Antibody Fv designs against an AMP-binding enzyme from Nonomuraea angiospora

Target: MKDVVRRAGENVSCQEVEAVLRDQPGVLDAAVIPRPDPIRGEEVWAFLQVEEVPTQPHLVRERAEAVLRGAREALARHKLPRYVSLVDRFERTPTERIVKRRLAERGEQVPTYDFGERR

Starting Fv, with heavy chain (HC) and light chain (LC) each numbered sequentially: VH: EVQLVQSGAEVKKPGESLKISCKGSGYTFTSFFIGWVRQMPGKGLEWMGVIKPRNSGKRYSPSFQGQVTISADKSISTAYLQWSSLKASDTAMYYCARTREEDGDSSSFFALAVWGKGTTVTVSS VL: QSVLTQPPSASGTPGQRVTISCSGSSSISENASFYWYQQLPGTAPKLFIYRNDERPSGVPDRFSGSKSGTSASLAISGLRSEDEADYYCAANDNRRNGLVFGTGTKVTVL

All structures and binding effects here come from computation rather than measurement.

I'd call R to G at HC position 54, with G to D at HC 57, a heavy loser for predicted binding against the starting design, our initial reference. The model cannot place this variant reliably. It gives up R54's salt bridge to target D23 and puts a charge where G57 grazes target G26, V27 and L28; either could be costly.

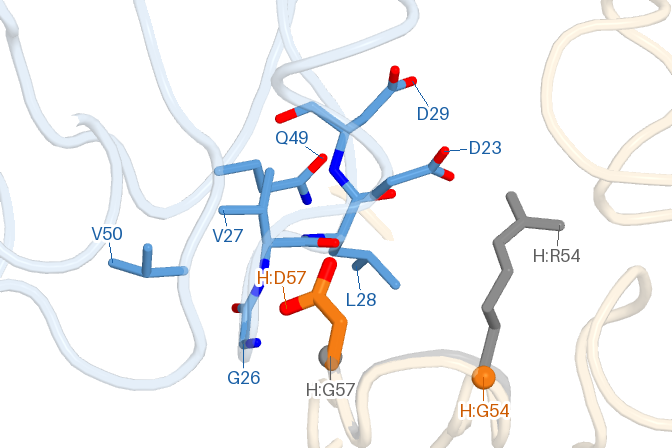
HC R54G and G57D overlaid on the reference pose near target D23 and G26 to L28, with old side chains gray, new ones orange and target residues blue. The close-ups each come from a single predicted structure, whose polar contacts are dashed; the text counts only contacts that most of the models share.

D to Y at HC 103, with F to L at HC 109: a much worse predicted binder. In the reference, D103 sits near the like-charged target D23, and F109 rests against target L28. With no trustworthy pose for the variant, I can't assign blame.

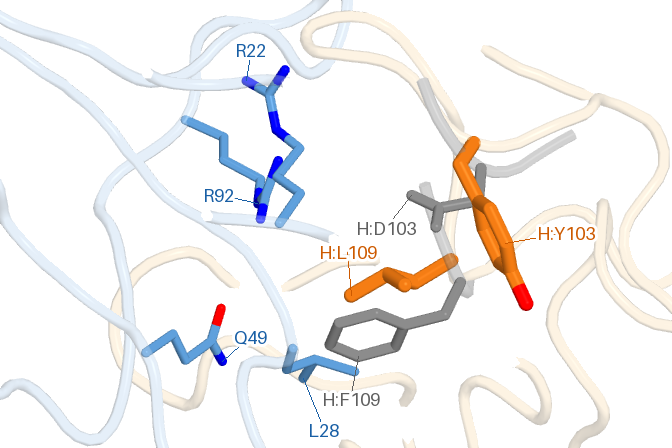
HC D103Y and F109L, with target R22, L28, Q49 and R92.

Under S to G at HC 56 and N to Q at LC 97, predicted binding is essentially preserved. Position 56 only brushes target G26 either way. Q97 still leans on target R89 but drops N97's hydrogen bond to the target D88 backbone, while LC N94 gains one to the target R92 backbone, perhaps compensating. The reference stays.

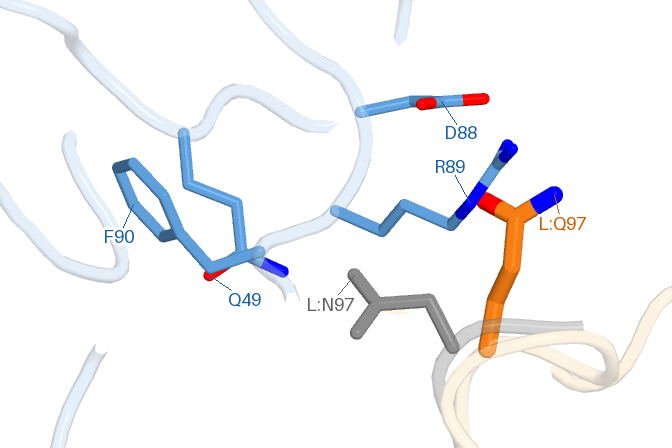
LC N97Q beside target D88, R89 and F90.

One would expect N to Y at HC 55, with G to W at HC 57, to bind far more weakly than the reference. No dependable pose emerges. N55 hydrogen-bonds to the backbone of target R22, Q24 and V27, an arrangement tyrosine is unlikely to reproduce, and tryptophan may crowd the loop nearby.

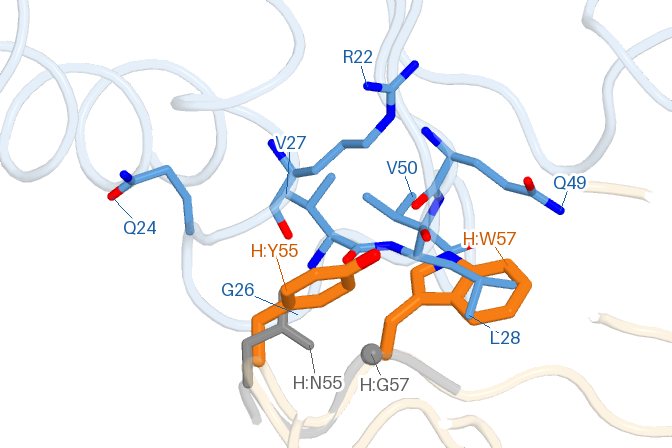
HC N55Y and G57W overlaid on the reference pose near target R22, Q24 and G26 to L28.

With G to P at HC 57 and N to M at LC 97, the computed affinity seems far lower, and the docking is unresolved. Proline could distort CDR-H2, and methionine's side chain cannot replace N97's hydrogen bond to target D88.

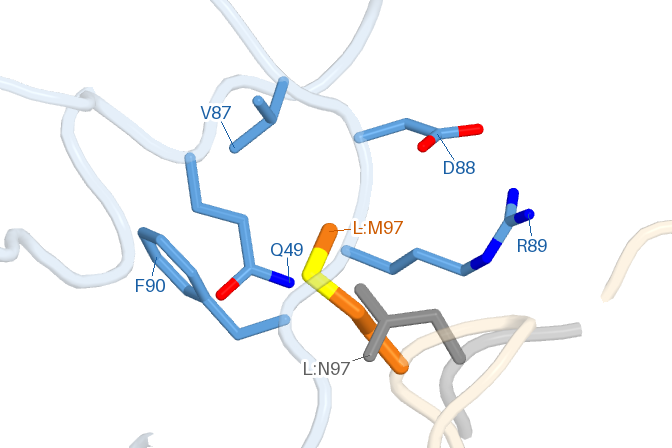
LC N97M overlaid on the reference pose beside target D88 and R89.

I'd call F to L at HC 110, with N to D at LC 31, a big loser for modelled binding. F110 lies against target R92 and E96, and N31 skims target E91 to P94. The variant's placement is uncertain, but a smaller hydrophobe and an acid near E91 are both plausible liabilities.

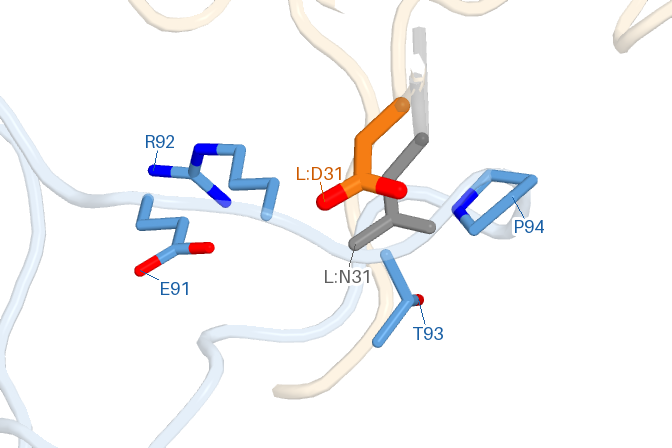
LC N31D beside target E91 to P94.

D to R at HC 103, with D to S at HC 105: a better predicted binder, and the new reference. In CDR-H3, R103 turns a like-charge encounter with target D23 into a salt bridge. S105 gives up D105's salt bridge to target R22 and hydrogen bond to target Q15, keeping a backbone-mediated bond to R22, and HC F110 eases off target E96. The charge reversal is an appealing explanation, though it isn't tested alone.

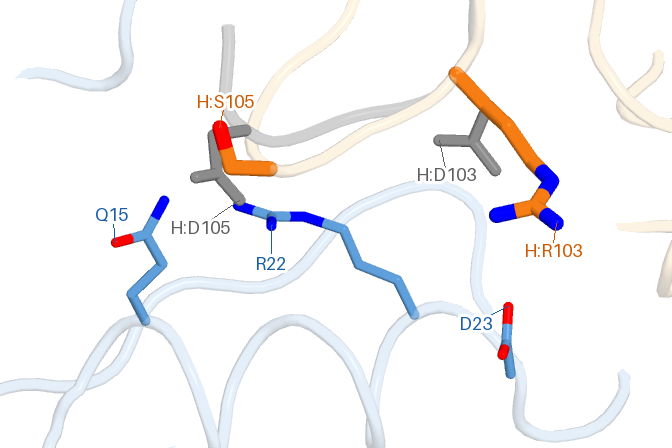
HC D103R and D105S, with target Q15, R22 and D23.

Under E to D at HC 102 and F to D at HC 110, predicted binding is impaired. Neither acid at 102 holds a steady contact. D110, however, puts negative charge beside target E96, which the phenylalanine only brushed, so repulsion seems likely. HC F33, K52 and F109 also stop nestling against target L28, although LC N94 reaches target E91.

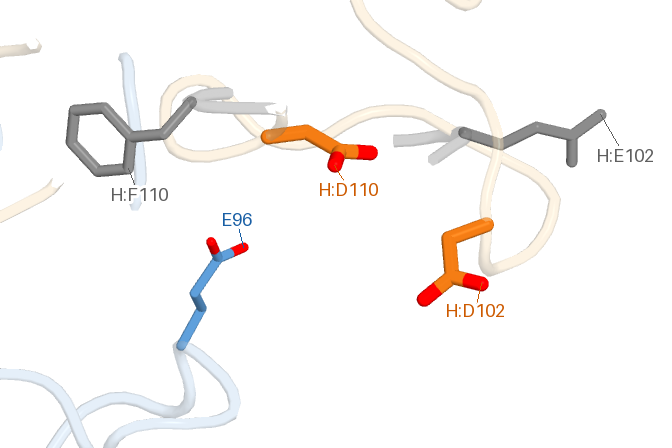
HC E102D and F110D, with target E96.

One would expect N to Y at HC 55, with R to T at HC 59, to bind much more weakly than the reference. R59 makes only glancing contacts, with target L28, Q49, D88 and R89. Y55 again accompanies an unreliable pose, which points toward the loss of asparagine's hydrogen bonds.

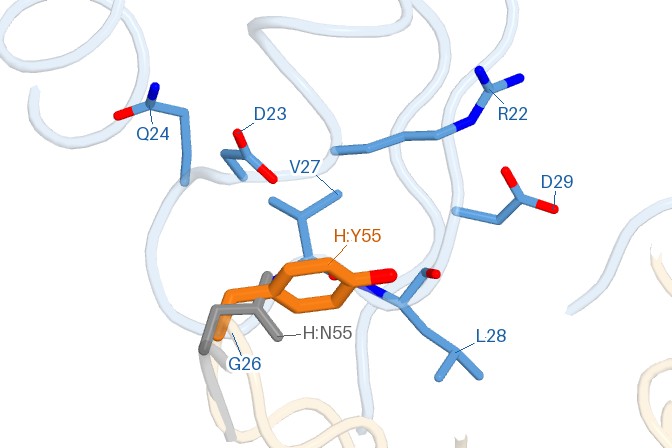
HC N55Y overlaid on the reference pose along target R22 to D29.

With G to A at HC 57 and E to D at HC 102, the computed affinity seems higher, and this becomes the reference. Alanine's methyl settles against target G26, V27 and L28, which glycine merely grazed, while 102 still lacks a steady partner. HC R59 gains a hydrogen bond to the target V50 backbone; HC F33 and K52 lose their packing with L28, and HC N55 its backbone bond to G26. I suspect a small pocket that suits a methyl better than aspartate, tryptophan or proline, though each came with another swap.

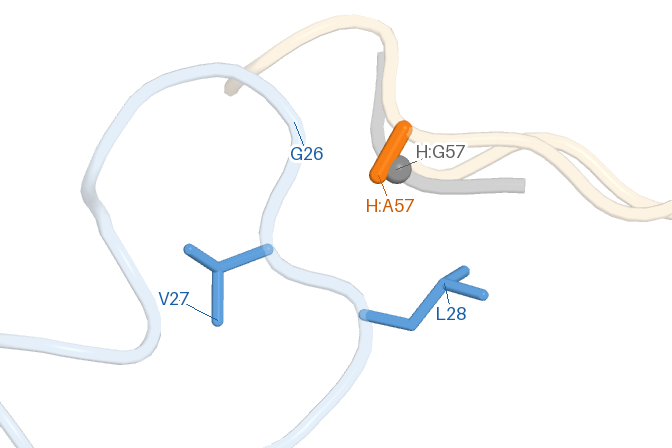
HC G57A beside target G26, V27 and L28.

I'd call F to Q at HC 109, with N to Q at LC 94, a winner for predicted binding, and it takes over as the reference. F109 has no stable partner by now, whereas glutamine's amide hydrogen-bonds to target Q49. LC Q94 recovers the backbone-mediated bond to target R89 that N94 made at the start. These gains apparently outweigh HC R59's lost bonds to the backbone of target V50 and D88.

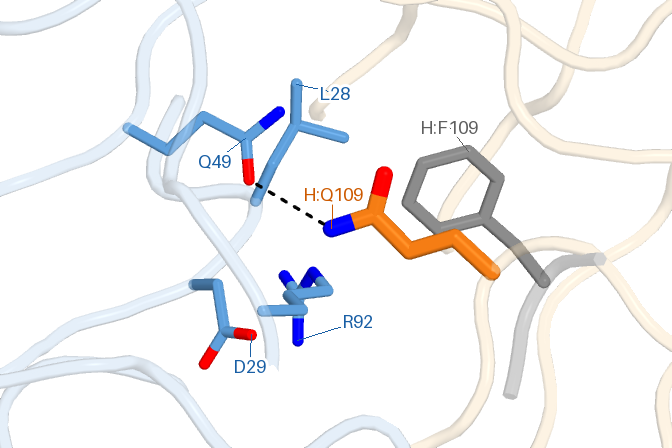
HC F109Q, with target L28, D29, Q49 and R92.

S to D at HC 105, with N to D at LC 31: a worse predicted binder. S105 just reaches target R22, and restoring aspartate does not bring back the original salt bridge. LC D31 trades N31's snug contact with target P94 for probable repulsion from target E91. New contacts from HC K58, R59 and F110 seem not to compensate.

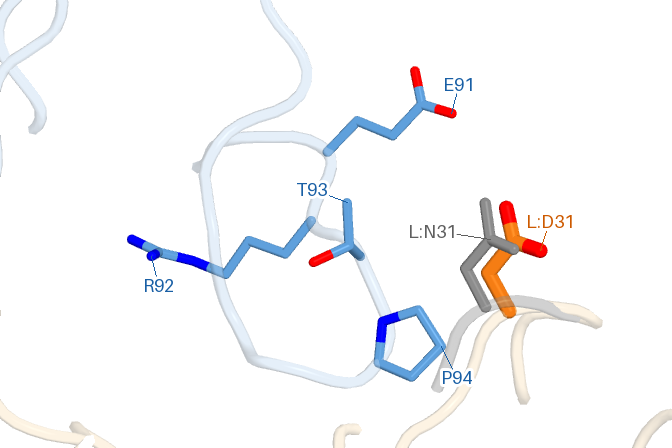
LC N31D beside target E91 to P94.

Under Q to R at HC 109 and N to F at LC 97, predicted binding is impaired. R109 forfeits the bond to target Q49 and brings positive charge near target R92. F97 lies against target D88 but loses N97's backbone hydrogen bond there and its contact with target R89. LC N31 also leaves target P94, while HC R59 gains contacts with target L28, V50 and D88.

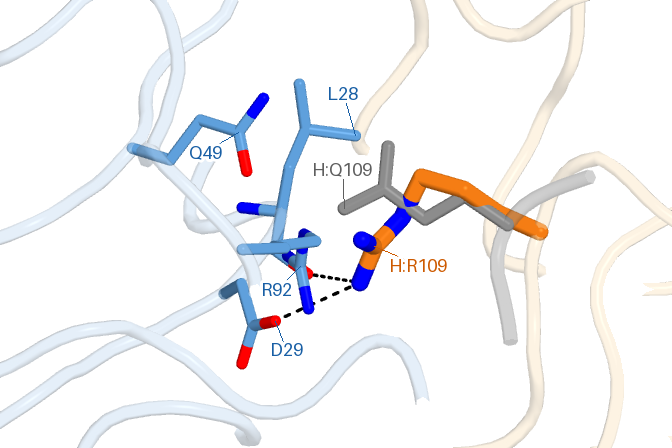
HC Q109R, with target L28, D29, Q49 and R92.

One would expect S to T at HC 105, with R to G at LC 95, to bind about as tightly as the reference, which stays. Both positions look peripheral: T105 loses a faint touch on target R22, and 95 only skims target R89 either way. Added packing of HC F110 on target R92 and LC S33 on target P94 brings no clear benefit.

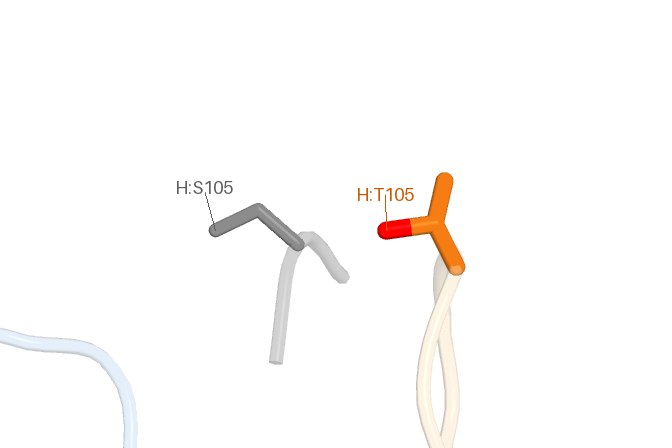
HC S105T with the reference overlaid on the new pose, and no target residue close enough to draw.

With N to G at HC 55 and S to D at HC 105, the computed affinity seems far lower, and no convincing pose remains. Glycine removes the amide that grips the target backbone at R22, Q24 and V27. D105 was less damaging with its earlier partner swap, so I mainly suspect position 55.

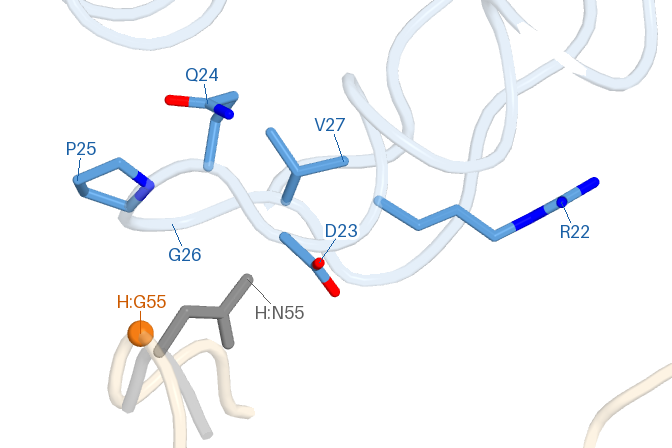
HC N55G overlaid on the reference pose along target R22 to V27.

The best design carries HC A57, D102, R103, S105 and Q109 with LC Q94. It is predicted to bind far better than the start, with a moderately confident interface.

Its sequence: VH: EVQLVQSGAEVKKPGESLKISCKGSGYTFTSFFIGWVRQMPGKGLEWMGVIKPRNSAKRYSPSFQGQVTISADKSISTAYLQWSSLKASDTAMYYCARTREDRGSSSSQFALAVWGKGTTVTVSS VL: QSVLTQPPSASGTPGQRVTISCSGSSSISENASFYWYQQLPGTAPKLFIYRNDERPSGVPDRFSGSKSGTSASLAISGLRSEDEADYYCAANDQRRNGLVFGTGTKVTVL

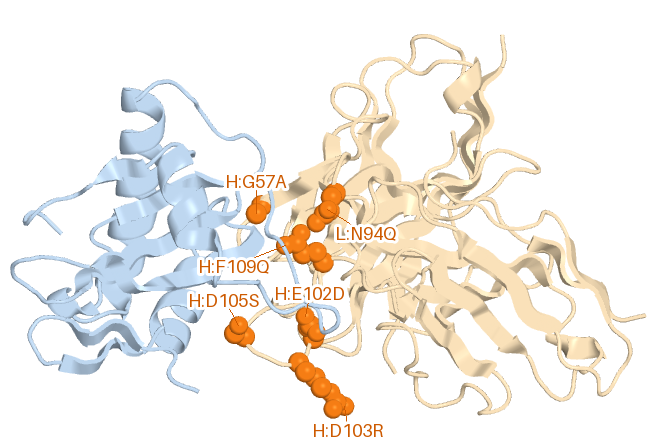
The final complex, with the target pale blue, the binder pale orange and changed side chains as orange spheres.

The predictions favor a CDR-H2 that grips the exposed backbone of target R22 to L28, using lysine at HC 52, asparagine at 55 and a small alanine at 57, with R54 pairing with target D23. They favor glutamine at HC 109 facing target Q49, and retain HC Y60 against target E51. Arginine at HC 103 belongs to an improving pair, though its salt bridge does not persist in the final model.

On the LC, the favored pattern is neutral and polar: N31 and S33 at target P94, Y35 hydrogen-bonding to target E96, and Q94 and N97 at target D88 and R89, with glutamine also tolerated at 97.

The predictions argue against replacing HC N55, against bulk, charge or proline at HC 57, and against like charges: acids at LC 31 or HC 110, near target E91 and E96, or arginine at HC 109, near target R92. HC D102 ends up near target E96 too, so I would not count it as an asset. Every swap came paired with another, so these preferences remain inferences.